Engineer: How does a binder grip a site where positively charged side chains sit beside an exposed leucine, so that it must satisfy both charge and nonpolar packing? The target is the bacterial copper resistance protein CopZ.

Its sequence is: MKKNLDFTVVGETKINCAGCEERIGKALKRLPGVEQVQASAQTQQVKVTVDATQTTPHQVRAKLEQLGYDLKPE

The starting minibinder is: SEWFFVLRFRNVSKRKAERIGRAVIATDGEDNVRVIVEQRGSDAIAFVFAKASEKEIRDMIRDFYELAREQLGVEISLLELERLN

Folding the sequences together gives this model.
């Protein structure tokens, strides 16, 4: 089941450059079933298309937190 | 190949250096990288063991530098870099 997830980065650590956007993509694509990742320094949003039978939204959130980002509560 | 390198985080707590280590692991691979951090006075020393190509090791060290600058506002130092086999 394909889901479109949207996370907003808050707190002190921000997405601040194209390198950060690329790193987020690289990290999330290591998760099984992640198909598309769009991270934006301009909007502070991370948009993820994922097969939810392989990787849950909670697992995607946890990976972003592992990268150092605080995320707006669901 | 197996590699070992040592990074110095001046005036950074062990907890903050460990946070950078976790971010590198998220970026460069859970199974290929082990990071051990010790607090030495005001500094944190990260001991990194990794299974990777030389290029991948150089990229990983770069990720450490970039993440430290971006998330902690510090410039770290490479104290040692060694191929173990």
């Amino acid at each position: 089941m394909k889901k479109n997830l949207d996370f907003t980065v808050v707190g002190e650590t921000k997405i601040n450059c194209a390198g950060c956007e690329e790193r987020i993509g690289k990290a999330l694509k290591r998760l099984p079933g992640v198909e598309q990742v769009q991270a934006s320094a301009q909007t502070q949003q991370v948009k993820v298309t994922v097969d939810a039978t392989q990787t849950t939204p909670h697992q995607v959130r946890a990976k972003l937190e592992q990268l150092g980002y605080d995320l707006k509560p669901e | 190949s197996e590699w070992f390198f040592v990074l110095r985080f001046r005036n950074v707590s062990k907890r903050k250096a460990e946070r950078i280590g976790r971010a590198v692991i998220a970026t460069d691979g859970e199974d290929n990288v082990r990071v051990i951090v010790e607090q030495r006075g005001s500094d944190a020393i990260a001991f990194v063991f990794a299974k990777a190509s030389e290029k991948e090791i150089r990229d990983m060290i770069r990720d450490f530098y970039e993440l430290a600058r971006e998330q902690l506002g510090v410039e770290i130092s490479l104290l040692e870099l060694e191929r173990l086999n």

Analyst: The binder's first helix lies against target Gln66 and Leu67, while acidic residues on its second helix surround target Arg23. Every structure and every effect on binding described here comes from computation rather than measurement.

Engineer: Round one applies T27Q and D63F. What happens?

Analyst: Binder Thr27 rests against target Arg23 and Lys26, and binder Asp63 forms a salt bridge with that arginine. The pair is predicted to destabilize the complex severely. No reliable pose emerges, so neither swap can be singled out.

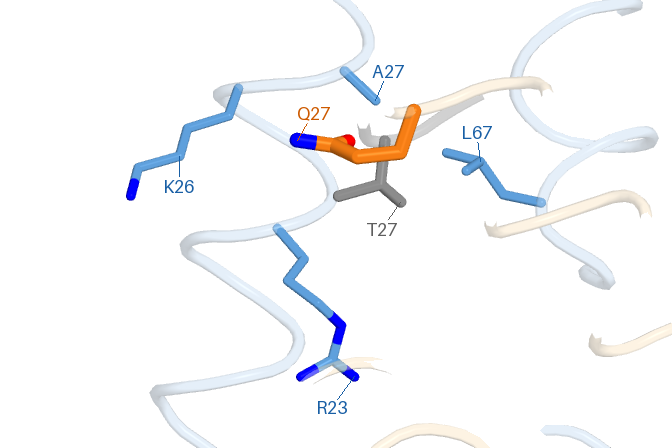
T27Q is shown with the old side chain gray, the new one orange, and target Arg23, Lys26, Ala27 and Leu67 blue. Here and below, any dashes link polar atoms that lie close in one sampled model; the discussion ignores those that don't recur across predictions.

Engineer: What about A26Q, E30I and L67A?

Analyst: Binder Ala26 touches target Gln66 and Leu67, binder Glu30 bonds with target Lys63 and Gln66, and the binder's own Leu67 leans on target Arg23. A large destabilization is predicted. The placement is uncertain, but crowding, lost charge pairing or lost packing could contribute.

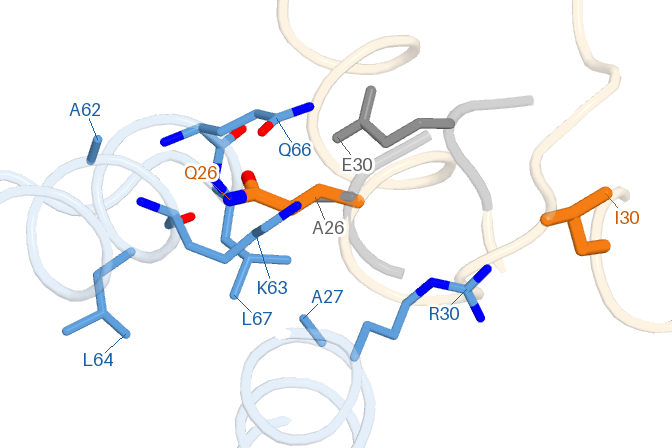
A26Q and E30I are overlaid on the earlier pose near target Lys63, Gln66 and Leu67.

Engineer: And D28L with E30A?

Analyst: Binder Asp28 and Glu30 pair with target Lys26 and Lys63, respectively. Replacing both is predicted to destabilize the complex greatly. There is no dependable pose, though leaving those lysines without acidic partners is a plausible cost.

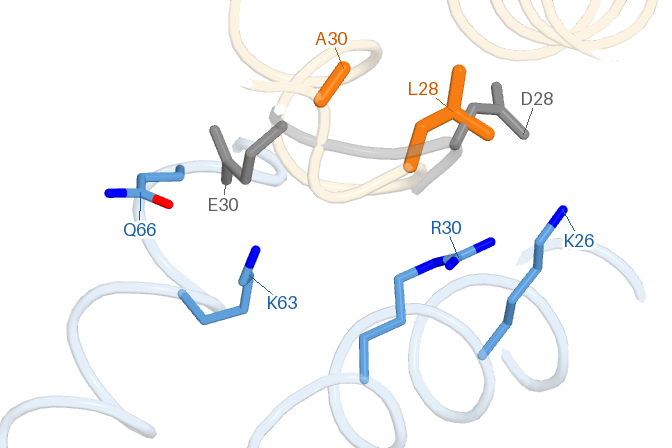
D28L and E30A appear with target Lys26, Arg30, Lys63 and Gln66.

Engineer: What does Q39R do?

Analyst: Binder Gln39, on the second strand, has no steady contact with the target. Predicted stability is essentially unchanged, and the swap is not kept. Arginine finds no lasting partner either, which probably explains it.

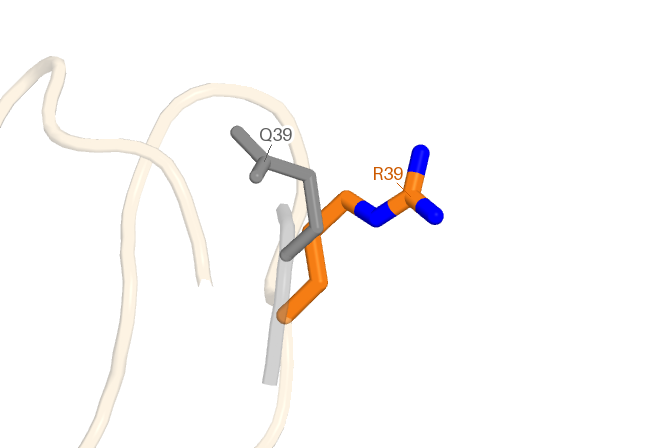
Q39R is shown with no target residue close enough to draw.

Engineer: Round five is A23G. How does it fare?

Analyst: Binder Ala23, in the first helix, nestles against target Leu67. This swap is predicted to destabilize the complex. Glycine only grazes target Gln66 and Leu67, suggesting that the methyl group supplies useful packing. Glycine also tends to loosen helices.

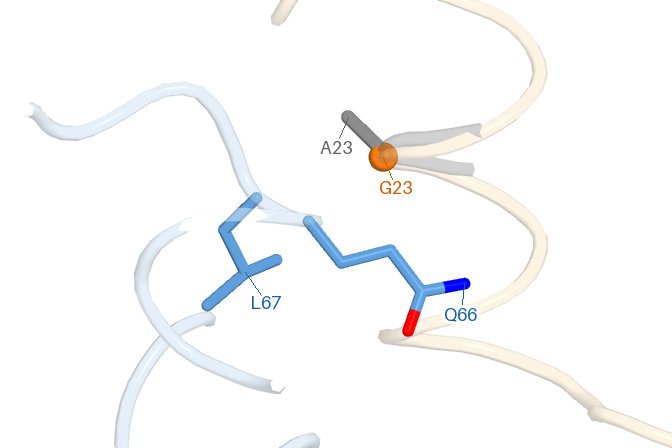
A23G is drawn beside target Gln66 and Leu67.

Engineer: What comes of T27S and D63N?

Analyst: Binder Thr27 and Asp63 both meet target Arg23, and the threonine also touches target Lys26. The prediction is a far less stable complex, with no trustworthy pose. Serine drops a methyl group and asparagine drops a charge, and either loss might matter.

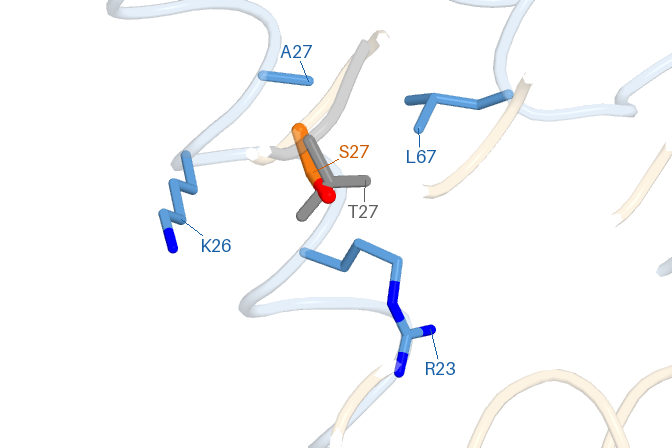
T27S appears among target Arg23, Lys26, Ala27 and Leu67.

Engineer: How about A26S, G29N and D63Q?

Analyst: Binder Ala26 lies on target Gln66 and Leu67, the binder's loop residue Gly29 brushes target Arg30, and binder Asp63 pairs with target Arg23. Together the swaps are predicted to destabilize the complex sharply. Without a credible pose, the cause stays open.

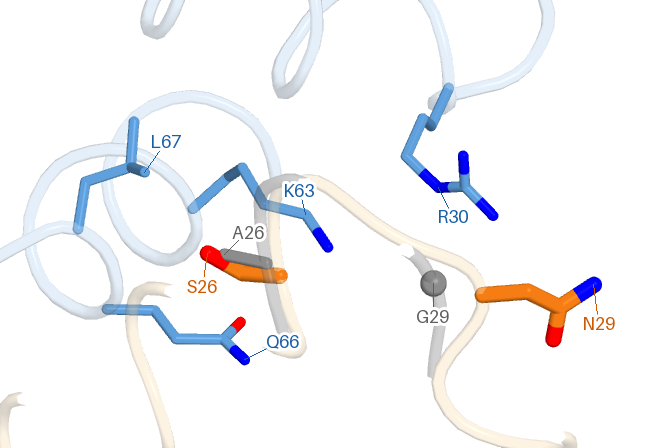
A26S and G29N are laid onto the earlier pose near target Arg30, Lys63, Gln66 and Leu67.

Engineer: And E30R alone?

Analyst: Binder Glu30, in the loop, makes a salt bridge to target Lys63 and a hydrogen bond to target Gln66. Reversing its charge is predicted to destabilize the complex heavily. The new contacts cannot be established, but repulsion from the lysine is a reasonable inference.

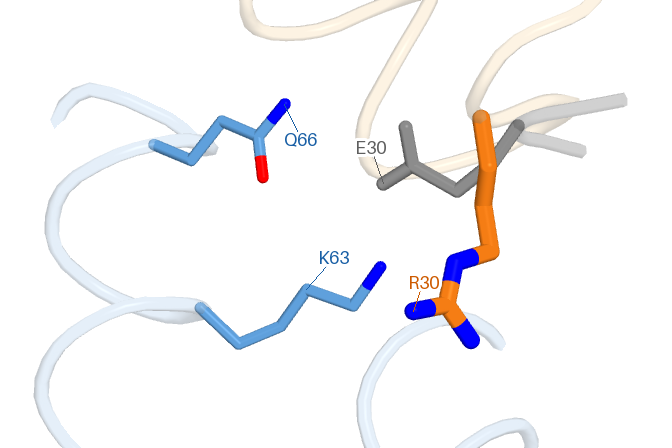
E30R is shown with target Lys63 and Gln66.

Engineer: Round nine combines D63P, L67R and E70D. What follows?

Analyst: Binder Asp63, Leu67 and Glu70 all contact target Arg23, and the glutamate also touches target Cys20. Strong destabilization is predicted, with no settled pose. Proline may disrupt the helix, arginine may repel the target's arginine, and aspartate may fall short.

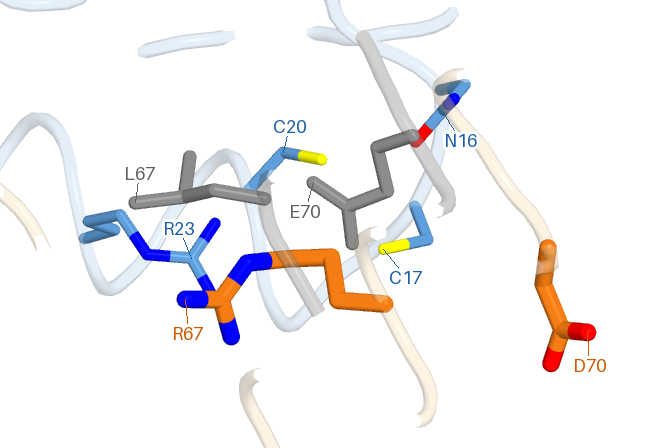
E70D and L67R are overlaid on the earlier pose by target Asn16, Cys17, Cys20 and Arg23.

Engineer: What about T27D, G29E and Q71Y?

Analyst: Binder Thr27 sits against target Arg23 and Lys26, and binder Gly29 skims target Arg30. Binder Gln71 touches target Thr13 and hydrogen-bonds to the backbone of target Leu67. This set is predicted to destabilize the complex greatly, and no reliable structure explains why.

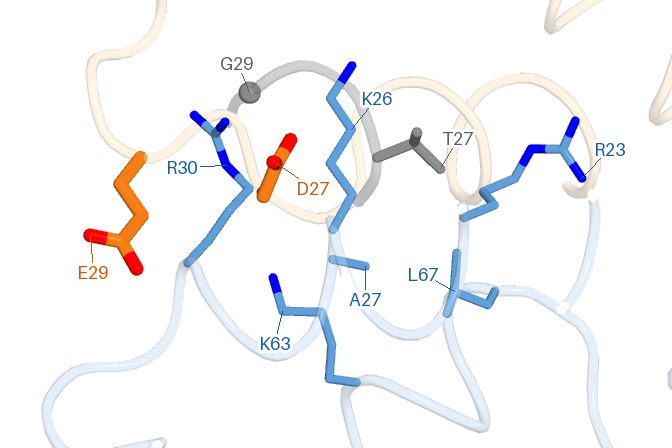
T27D and G29E are placed on the earlier pose near target Arg23, Lys26 and Arg30.

Engineer: And D28Y with E30D?

Analyst: Binder Asp28 pairs with target Lys26, and binder Glu30 with target Lys63 and Gln66. These swaps are predicted to stabilize the complex greatly, and the variant replaces the start as the running best.

Binder Tyr28 lies against target Lys26 and makes a backbone hydrogen bond with target Arg30, while binder Asp30 has no steady partner. Binder Asp31 gains a salt bridge to target Arg30, and binder Asp63 adds packing against target Arg23. An aromatic ring may suit the lysine's hydrocarbon stem, but neither swap is tested alone.

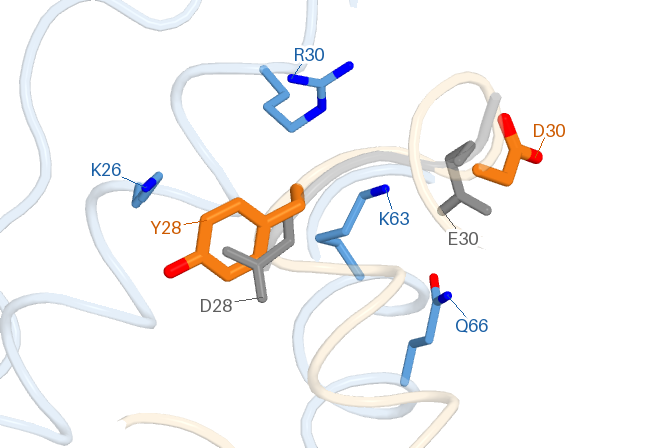
D28Y and E30D appear with target Lys26, Arg30, Lys63 and Gln66.

Engineer: On that background, what does T27V do?

Analyst: Binder Thr27 now rests on target Lys26. Valine is predicted to stabilize the complex and joins the running best. It packs against both target Arg23 and Lys26. Trading a hydroxyl for a methyl preserves the branched shape and probably suits the nonpolar stems of those charged residues.

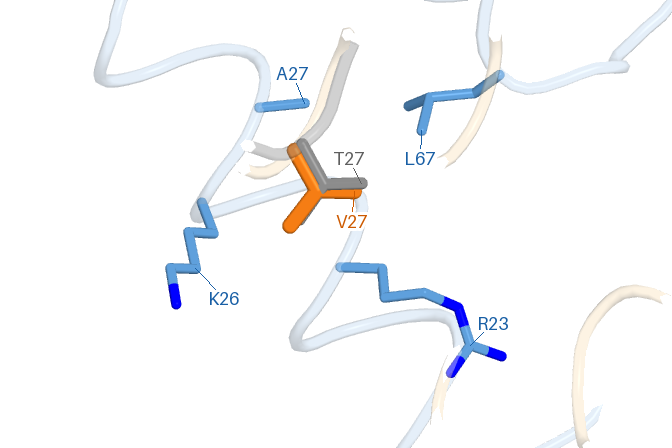
T27V is drawn among target Arg23, Lys26, Ala27 and Leu67.

Engineer: Round thirteen is R8F. What is the result?

Analyst: Binder Arg8, on the first strand, makes no persistent target contact. The complex is predicted to be about as stable as before, so the running best stands. Phenylalanine likewise stays unengaged, presumably outside the interface.

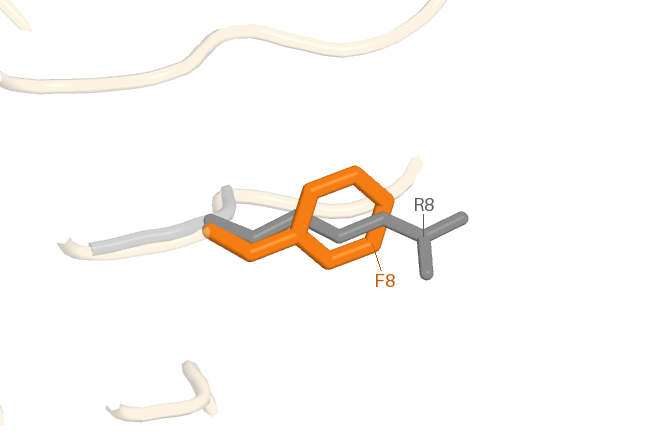
R8F is shown with no target residue near enough to include.

Engineer: And A23M?

Analyst: Binder Ala23 still touches target Leu67. Methionine is predicted to destabilize the complex severely. It only brushes target Gln66, Leu67 and Gly68. Binder Ala26 gains a backbone hydrogen bond with target Lys63, but binder Arg22 loses its own with target Gln66, and binder Gln71 lets go of target Thr13 and Leu67. Given the glycine result, alanine seems to fit a tight space, with extra bulk shifting the helices.

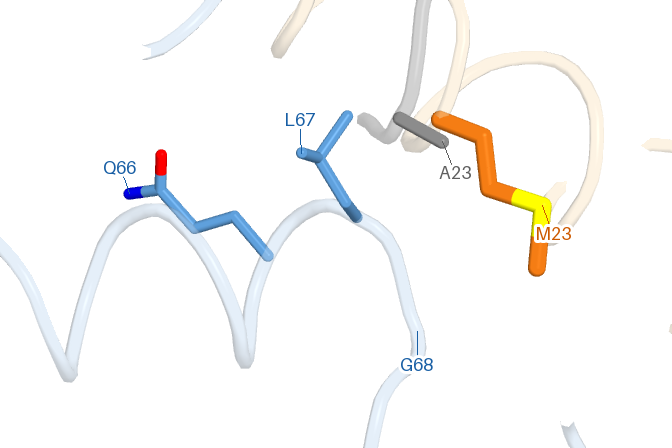
A23M appears beside target Gln66, Leu67 and Gly68.

Engineer: How do I25K, D63N and L67E fare?

Analyst: Binder Ile25, in the first helix, grazes target Gln66. Binder Asp63 and Leu67 press on target Arg23, the aspartate also forming a salt bridge. A large destabilization is predicted.

Binder Lys25 remains marginal. Target Arg23 gets packing and a hydrogen bond from binder Asn63, and a salt bridge from binder Glu67. Binder Asp30 picks up target Lys63 and Gln66, while binder Tyr28 and Asp31 lose their bonds to target Arg30. The relocated salt bridge may not repay the lost leucine packing, though the causes are entangled.

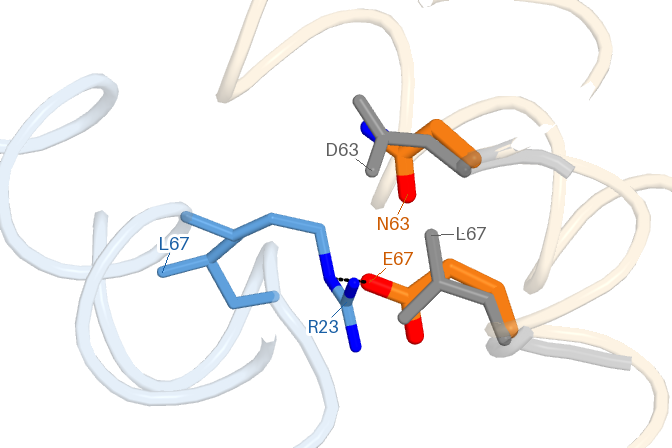
D63N and L67E are shown with target Arg23 and Leu67.

Engineer: What about A26Q, V27Q and Y28W?

Analyst: Binder Ala26 meets target Gln66 and Leu67, binder Val27 meets target Arg23 and Lys26, and binder Tyr28 meets target Lys26 and Arg30. Enlarging them together is predicted to destabilize the complex drastically. Crowding is plausible, but there is no firm pose to confirm it.

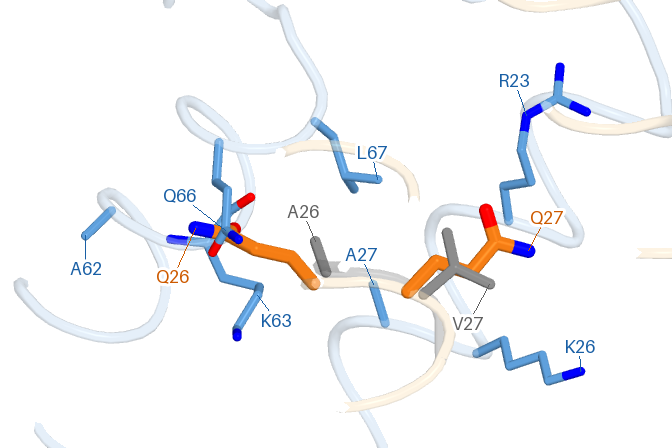
V27Q and A26Q are overlaid on the earlier pose near target Arg23, Lys26, Gln66 and Leu67.

Engineer: And A26E with D63F?

Analyst: Binder Ala26 sits against target Gln66 and Leu67, and binder Asp63 pairs with target Arg23. The complex is predicted to become much less stable, and its arrangement is unresolved. Burying a charge beside leucine or removing the salt bridge could be responsible.

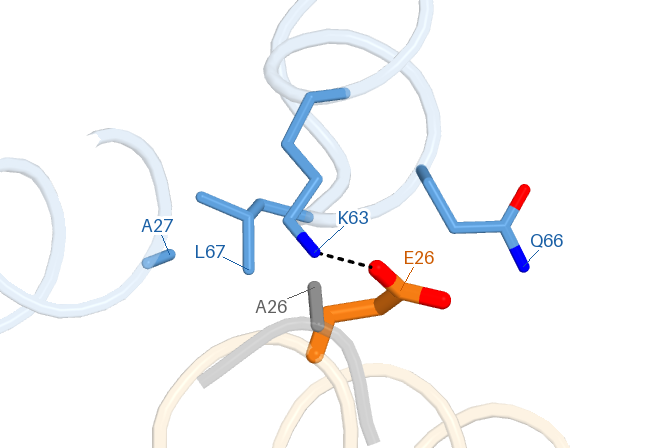
A26E is drawn with target Ala27, Lys63, Gln66 and Leu67.

Engineer: Round eighteen brings I25A, E66D and Q71R. What happens?

Analyst: Binder Ile25 skims target Gln66, binder Glu66 pairs with target Arg23, and binder Gln71 contacts target Thr13 and the backbone of target Leu67. The combination is predicted to stabilize the complex and becomes the running best.

Binder Arg71 keeps the glutamine's contacts and adds a hydrogen bond to target Tyr69. Binder Ala25 and Asp66 only lightly touch target Gln66 and Arg23, respectively. Binder Asp30 gains bonds to target Lys63 and Gln66, while binder Asp31 loses its salt bridge to target Arg30. Arginine's longer reach may help, but its share is not isolated.

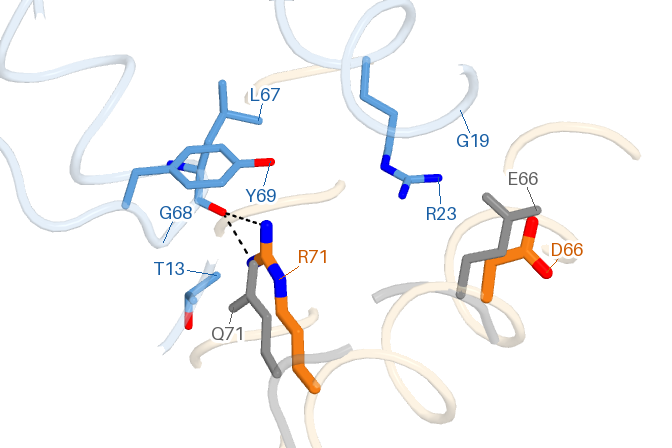
Q71R and E66D appear with target Thr13, Arg23, Leu67 and Tyr69.

Engineer: Which design is best overall?

Analyst: The one carrying I25A, T27V, D28Y, E30D, E66D and Q71R. It is predicted to form a far more stable complex than the start, with a confidently modelled interface.

Its sequence is: SEWFFVLRFRNVSKRKAERIGRAVAAVYGDDNVRVIVEQRGSDAIAFVFAKASEKEIRDMIRDFYDLARERLGVEISLLELERLN

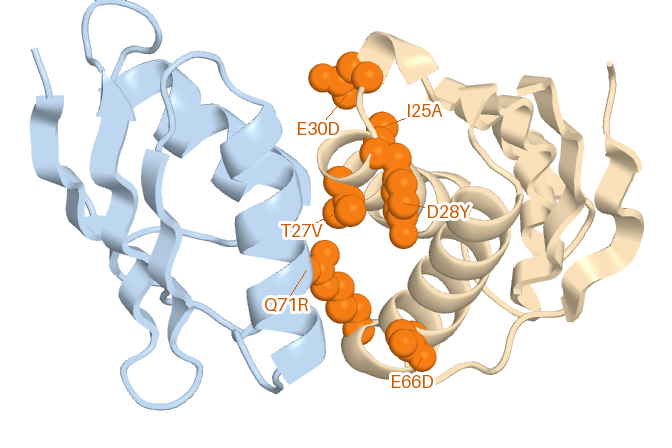
The final complex shows the target in pale blue and the binder in pale orange, with side chains changed from the start as orange spheres.

Engineer: So what does this target want from a binder?

Analyst: The predictions favor a close-fitting first helix. That means binder Ala23 and Ala26 against target Leu67, a backbone hydrogen bond from binder Arg22 to target Gln66, and compact, nonpolar binder Val27 against target Arg23 and Lys26. They favor acid plus packing around target Arg23, supplied by binder Asp63, Leu67 and Glu70, while the salt bridge from binder position 66 appears dispensable. Supported only in combination are aromatic binder Tyr28 on target Lys26, acidic binder Asp30 near target Lys63, and binder Arg71, a long hydrogen-bond donor, reaching target Tyr69.

They most clearly disfavor glycine or methionine at binder position 23 and arginine at binder position 30. Less directly, the combined swaps argue against larger or polar residues at binder positions 26 and 27, and against giving up binder Asp63 or Leu67.